The target is a CXXC motif containing zinc binding protein from Pentapetalae.

Target sequence: MVNYVLKITADLENLTNLQPSGGCDDPNFPYLFKLKCERCGEVTQKETCVTLNETFTPPGGRGTCHLVQKCKFCGREGNVTMIPGKGRPLTLEDSEGGEHAPLMVFDCRGYEPIDFGFGGFWKAEAESGTKFDEIDLSSGEEFTEYDEKGECPVMISNFRASFTVTK

Starting binder: QQEEEESEESKILEALIKFLRFLQRVIFKILQAIMEAKESGDDELKEELLEIFRAVKKMEKKVKFKLRNQ

This is the structural model for those sequences.
């Protein structure tokens, strides 16, 4: 059993509070990543998608998890459980200081999560009060807009993520 | 025949990515021009440039949508 914190950072211009559109605990936000088997080291070919609203009962277990996975190579069974309540938006101050913001915590059994995928369901806000919803980061290309109220460009670029082991 | 279809689909995807990058370069140039018009107090030019910017942003959104659904 290992807890991983998903953290993000990006270069923000005239934007703050970059986060999933419904917040870090949005039950419908698709957290996308690959899984590396702890026993044999094989990495899944496709990204797995986990959301807070889709739950499973582990084989032979009690409680719920958000993914049940069997390694196609070695047969090791594992699961992933999301732990909400620990994420926060990435602020302009975080971006300027080179800091990462935690988004979600994953209790991973049998697997290591890697290669988080940015999708199309982000939001941020300008100092002027202008809100930018449904920001699409899935192409990997920067987000650029003009804040008409603030009369300045806004940008999200160089966005990246990591999974960090925590106790 | 299947290799030809996959190669053609790959060419279309590559063209969409290149077009997206081109649109983003145009977006940057228009933004620079908007800021120059703002600084010079040329509100008429600024508004004309904003109209162009909105049109290019619409194109960018359509291309991003097509890429996401590939």
């Amino acid at each position: 059993m290992v807890n991983y914190v998903l953290k993000i950072t990006a270069d923000l211009e005239n934007l703050t509070n970059l986060q999933p559109s419904g917040g870090c605990d949005d039950p419908n936000f698709p957290y996308l990543f690959k899984l590396k088997c702890e026993r044999c080291g094989e990495v899944t070919q496709k990204e797995t998608c986990v959301t807070l609203n889709e739950t499973f009962t582990p084989p032979g277990g009690r409680g719920t998890c958000h993914l049940v996975q069997k390694c196609k190579f070695c047969g090791r069974e594992g699961n992933v459980t999301m732990i909400p309540g620990k994420g926060r938006p990435l602020t302009l101050e975080d971006s300027e200081g080179g800091e990462h913001a935690p988004l979600m915590v994953f209790d991973c059994r049998g697997y290591e999560p890697i290669d988080f995928g940015f999708g199309g369901f982000w939001k941020a806000e300008a100092e002027s009060g202008t809100k930018f919803d449904e920001i699409d980061l899935s192409s990997g290309e920067e987000f650029t807009e003009y804040d008409e109220k603030g009369e300045c460009p806004v940008m999200i670029s160089n966005f990246r993520a990591s999974f960090t082991v925590t106790k | 025949q299947q290799e030809e279809e996959e190669s053609e689909e790959s060419k279309i995807l590559e063209a969409l990515i290149k077009f997206l990058r081109f649109l983003q370069r145009v977006i940057f140039k228009i933004l620079q021009a908007i800021m120059e018009a703002k600084e010079s107090g040329d509100d008429e030019l600024k508004e004309e440039l904003l109209e162009i910017f909105r049109a290019v942003k619409k194109m960018e959104k359509k291309v991003k949508f097509k890429l996401r659904n590939q």

Every structure and outcome here comes from computation, so the verdicts reflect predictions and not measured affinities.

What happens with Lys64Leu, in the binder's second helix, where the lysine only grazes the target's Asp136, Ser139 and Glu142? Predicted binding is much stronger, and this variant becomes the template, the design on which further changes are made. The leucine rests against Asp136. Lysine might seem the natural partner for acidic residues, but it made no steady salt bridge here, and a compact nonpolar side chain probably fits better.

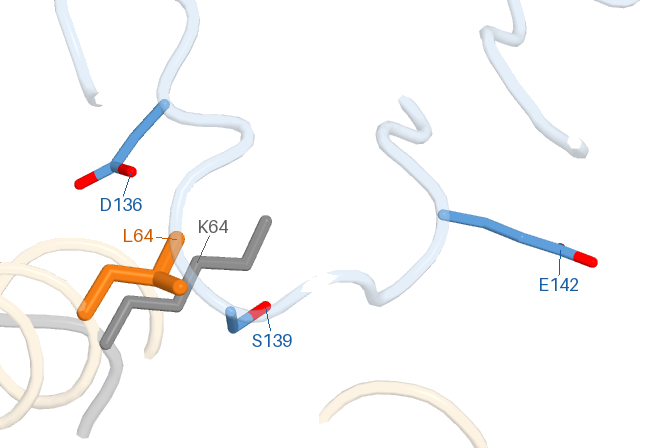
Lys64Leu beside the target's Asp136, Ser139 and Glu142, with the old side chain gray, the new one orange and target residues blue. Throughout, dashed lines are the polar contacts of just the one model drawn; only those that persist from model to model count as bonds in the text.

How does Gln24Ile fare in the first helix, where the glutamine lies against the target's Glu141? It outperforms the template in silico and is carried forward. Isoleucine reaches both Glu141 and Glu142, plausibly covering the nonpolar stems that glutamates have beneath their charged tips.

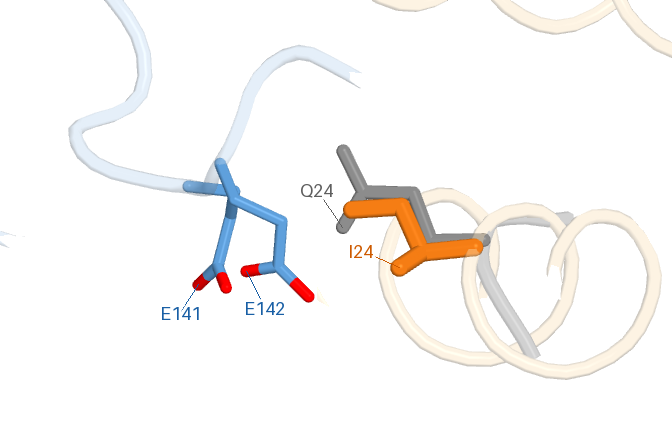
Gln24Ile with the target's Glu141 and Glu142.

The binder's Met35, in the first helix, touches the target's Pro153, so what does Met35Tyr do? This variant is less likely to bind, by the model, and is set aside. Tyrosine finds no lasting contact with the target. Its rigid ring may be unable to settle where methionine did.

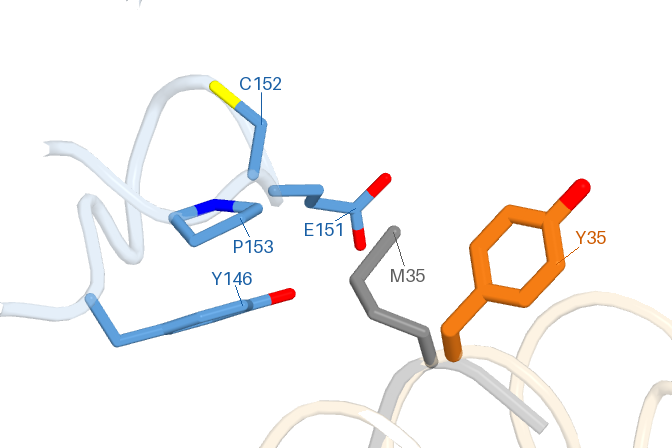
Met35Tyr near the target's Tyr146, Glu151, Cys152 and Pro153.

What about Phe28His, replacing a first-helix ring that meets the target's Glu142 and Met155? Predicted binding is stronger, and the change joins the template. Histidine stays against Glu142 and adds a hydrogen bond to it. That polar pairing seems to outweigh losing both the Met155 contact and the one between the binder's Leu31 and the target's Pro153.

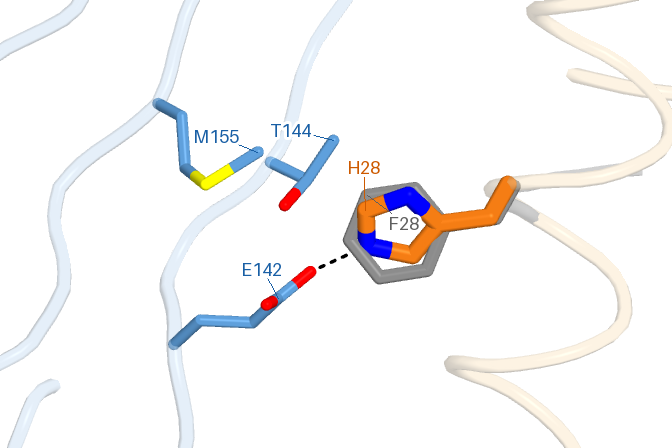
Phe28His with the target's Glu142, Thr144 and Met155.

Does Leu67Met matter, late in the second helix, where leucine just brushes the target's Ser139? Predicted binding is about the same, so the template stands. Methionine makes fuller contact with Ser139, but the binder's Arg68 leaves the target's Ser138, and the two effects may cancel.

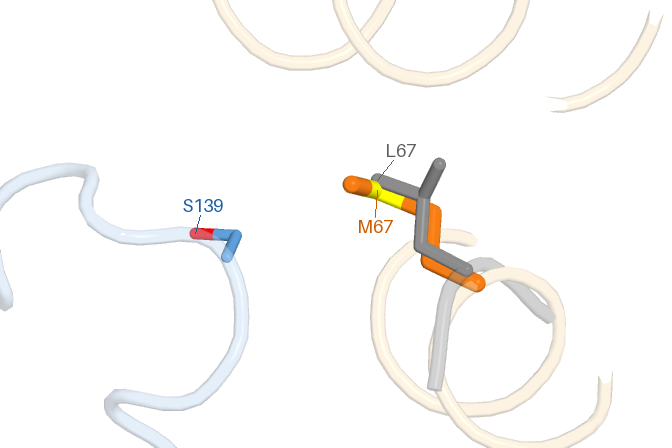
Leu67Met beside the target's Ser139.

And Gln70Leu, in the binder's terminal loop, where glutamine has no lasting hold on the target? The variant performs much like the template in silico and is not kept. Leucine finds no partner either, so this position appears to lie outside the interface.

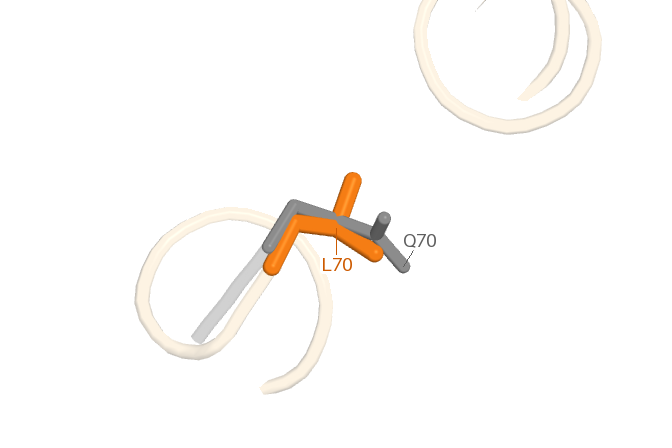
Gln70Leu, with no target residue close enough to be drawn.

What follows from Ile34Val, shortening a first-helix side chain that leans on the target's Tyr146? By the model, binding is about as likely as before, and isoleucine stays. Valine still reaches Tyr146, while the binder's Arg21, Leu31 and Met35 gain contacts with the target's Glu141, Pro153 and Cys152, respectively, to no net benefit. The extra carbon seems dispensable.

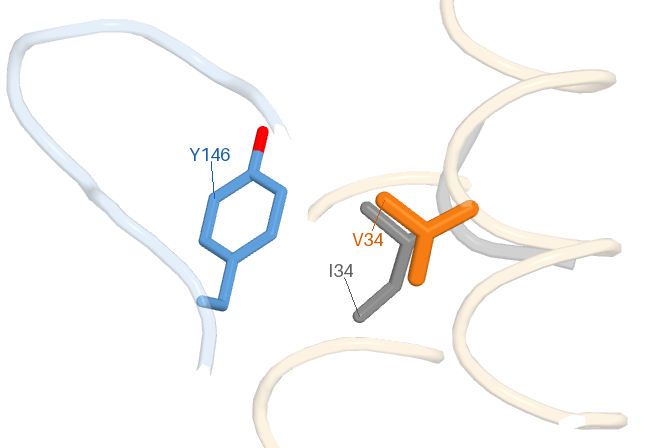
Ile34Val against the target's Tyr146.

How does Ile34Pro fare at that same contact with Tyr146? It underperforms in silico by a wide margin and is dropped. No reliable binding arrangement emerges, so its contacts cannot be read. Proline lacks the backbone hydrogen that a helix needs for its bonding, and probably disrupts the helix in a way valine does not.

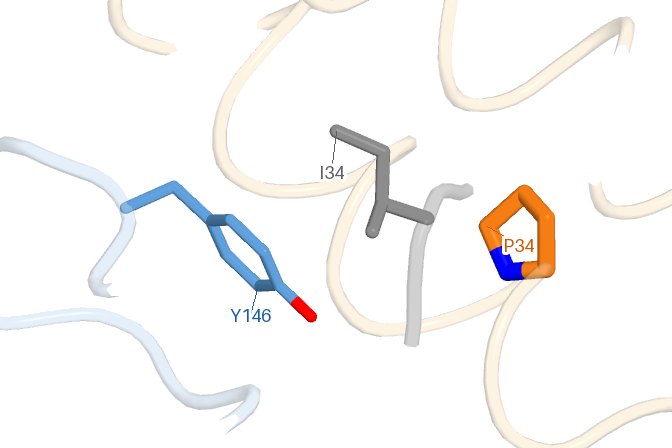
Ile34Pro near the target's Tyr146, with the variant laid onto the template's pose.

The binder's Leu31, a turn earlier, also rests on the target's Tyr146, so what comes of Leu31Met? Predicted binding is far weaker, and leucine is retained. Methionine meets the target's Thr144, Pro153 and Met155 instead. The binder's His28, Met35 and Lys38 pick up contacts, but its Ile34 loses Tyr146, Lys57 loses Glu145 and Leu64 loses Asp136. Leucine's fit against Tyr146 may be what holds the whole binder in register.

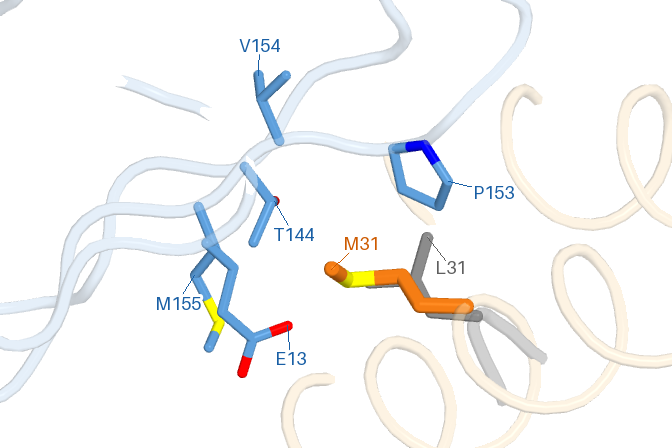
Leu31Met with the target's Glu13, Thr144, Pro153, Val154 and Met155, with the old binder laid onto the new pose.

What is the effect of Phe53Leu, in the second helix, where the ring lies along the target's Glu145 and Tyr146? Predicted binding hardly moves, and the template is unchanged. Leucine only skims Tyr146, but the binder's Lys57 gains a salt bridge to Glu145 and its Arg21 lies closer against the target's Glu141, which perhaps compensates.

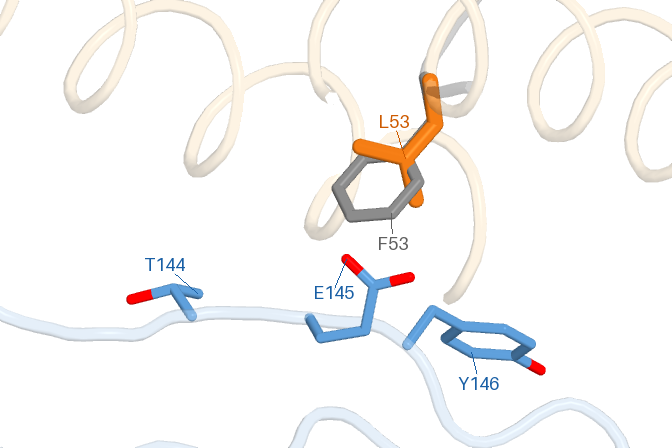
Phe53Leu near the target's Thr144, Glu145 and Tyr146.

How about Leu50Gln, at another second-helix contact with the target's Tyr146? It comes out level with the template in silico and is not adopted. Glutamine keeps the contact, suggesting that this side of the tyrosine accepts a polar residue of similar size.

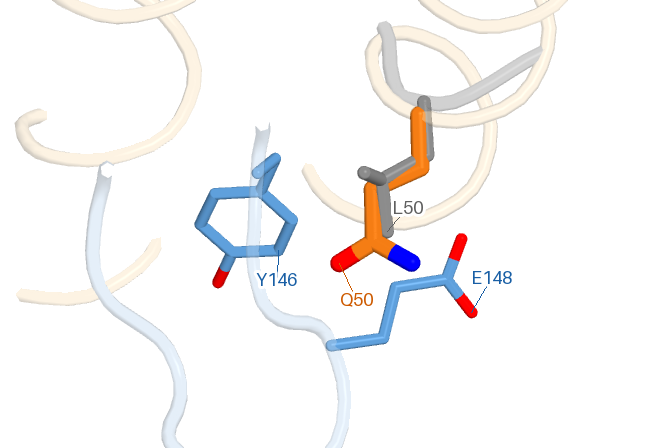
Leu50Gln with the target's Tyr146 and Glu148.

What does Glu60Leu do, where a second-helix glutamate sits at the fringe of the target's Glu142? The variant is less likely to bind, by the model, so glutamate remains. Leucine makes no steady contact. The binder's Lys57 gains a salt bridge to the target's Glu145, while its Arg68 loses Ser138. These shifts do not clearly explain the result, though removing a like charge is evidently not enough.

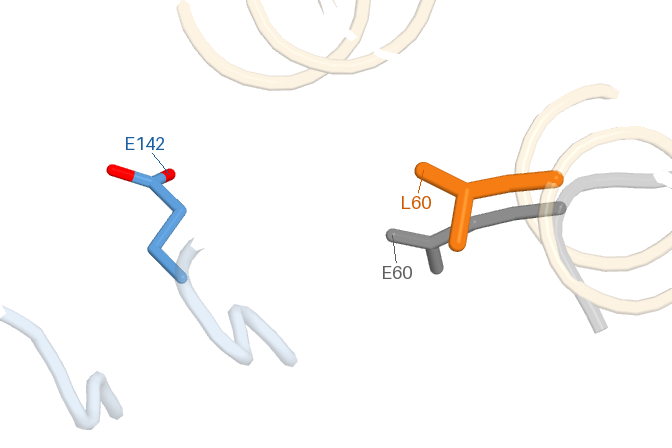
Glu60Leu near the target's Glu142.

What if Phe53Tyr adds a hydroxyl to the binder's ring beside the target's Glu145 and Tyr146? It underperforms in silico and is discarded. Tyrosine keeps both contacts and hydrogen bonds to Glu145 and the backbone of Tyr146, and the binder's Met35 and Lys57 also gain interactions. Yet its Ile27 loses the target's Thr144, and Leu64 loses Asp136. Accommodating the hydroxyl may displace the binder, a cost the smaller leucine avoided.

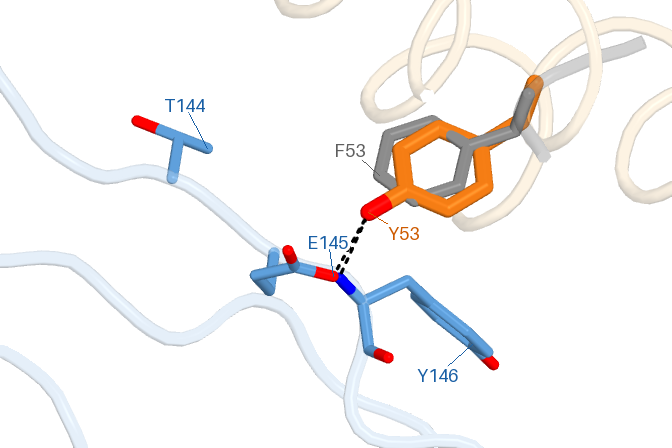
Phe53Tyr with the target's Thr144, Glu145 and Tyr146.

The binder's Lys38, late in the first helix, touches the target's Glu151 and hydrogen bonds to its backbone, so how does Lys38His compare? Predicted binding is essentially unchanged, and lysine stays. Histidine keeps the contact without the hydrogen bond. The binder's Lys46 now bonds to the target's Tyr146 and its Leu50 reaches Glu148, possibly making up the difference.

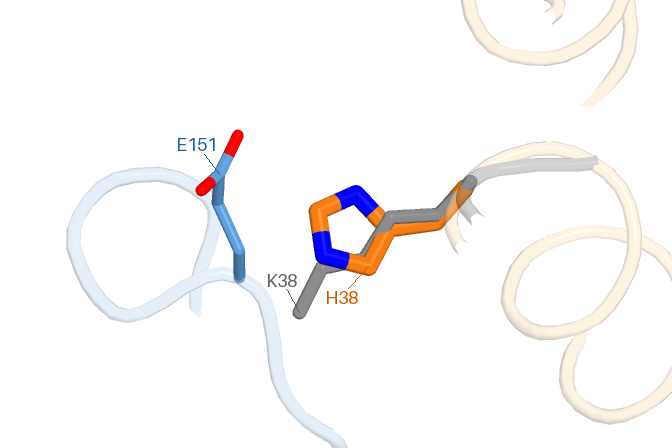
Lys38His beside the target's Glu151.

What does Met35Leu do to the binder's contact with the target's Pro153? The variant is neither more nor less likely to bind, by the model, and is not taken up. Leucine preserves the contact that tyrosine lost, so the site seems to suit a medium-sized aliphatic side chain.

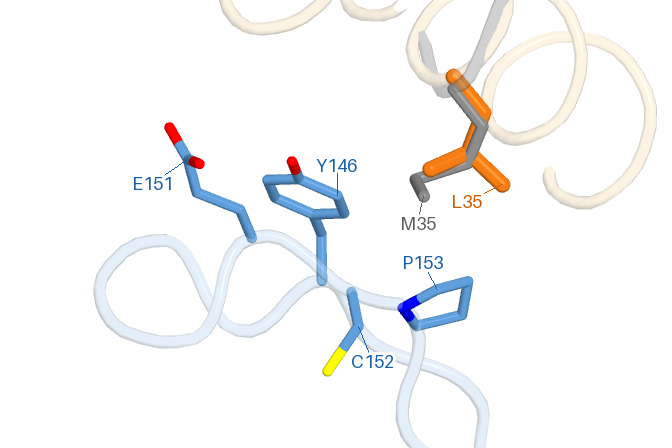
Met35Leu near the target's Tyr146, Glu151, Cys152 and Pro153.

And Leu20Val, where a first-helix leucine lies against the target's Glu141? It roughly matches the template in silico, and leucine is kept. Valine still touches Glu141, and the binder's Arg21 settles against it too, so a shorter side chain apparently suffices.

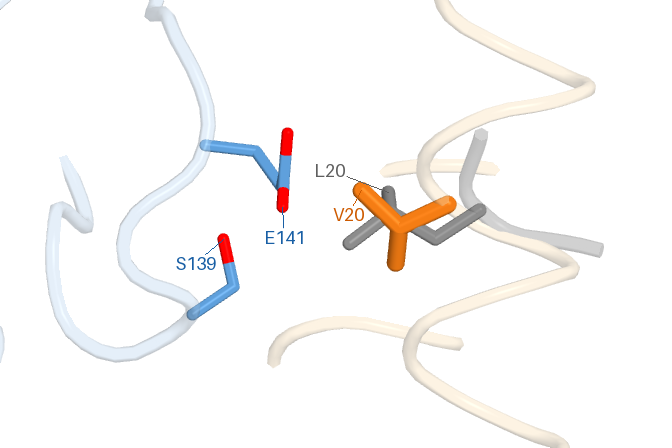
Leu20Val with the target's Ser139 and Glu141.

What happens when Leu31Gln puts an amide where the binder's leucine meets the target's Tyr146? By the model, this variant is far less likely to bind, and it is not kept. Glutamine leaves Tyr146 and hydrogen bonds to the backbone of the target's Glu145. New contacts from the binder's Arg21, Lys38 and Leu50 do not rescue it. As with methionine, losing leucine's fit against the tyrosine is the likely cause.

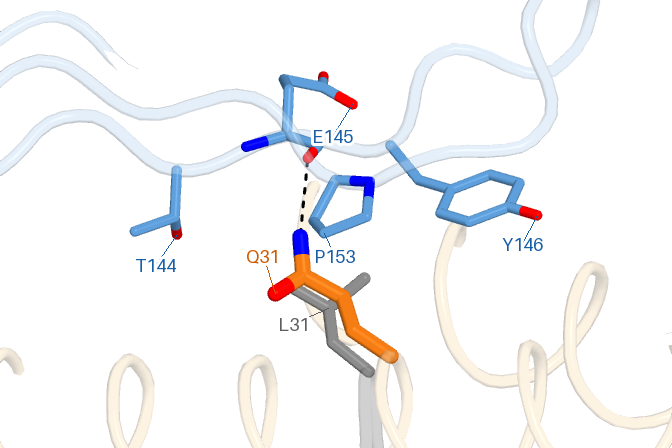
Leu31Gln among the target's Thr144, Glu145, Tyr146 and Pro153.

The best design overall is Lys64Leu + Gln24Ile + Phe28His, with a confidently modelled interface and much stronger predicted binding than the starting binder.

Final binder: QQEEEESEESKILEALIKFLRFLIRVIHKILQAIMEAKESGDDELKEELLEIFRAVKKMEKKVLFKLRNQ

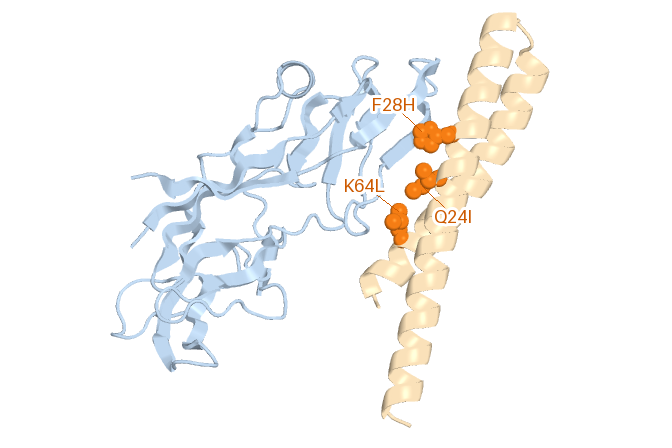
The final complex, with the target pale blue, the binder pale orange and the side chains that differ from the start as orange spheres.

What, then, does this target want? The predictions favor two helices gathered around its Tyr146, with leucine at binder position 31 and a branched nonpolar residue at 34. Position 35 takes methionine or leucine against the target's Pro153, position 53 takes phenylalanine or leucine, and position 50 tolerates glutamine.

Along the target's acidic loops, the predictions favor leucine at binder position 64 against Asp136, isoleucine at 24 across Glu141 and Glu142, and histidine at 28 bonding to Glu142. The binder's Arg21, Lys46, Arg54 and Arg68 form modelled salt bridges to Glu141, Glu151, Glu148 and Asp136, respectively, though none was changed to test its worth.

The predictions disfavor methionine or glutamine at binder position 31, proline at 34, tyrosine at 35 or 53, and leucine at 60. A new hydrogen bond appears to help only when the surrounding fit largely survives.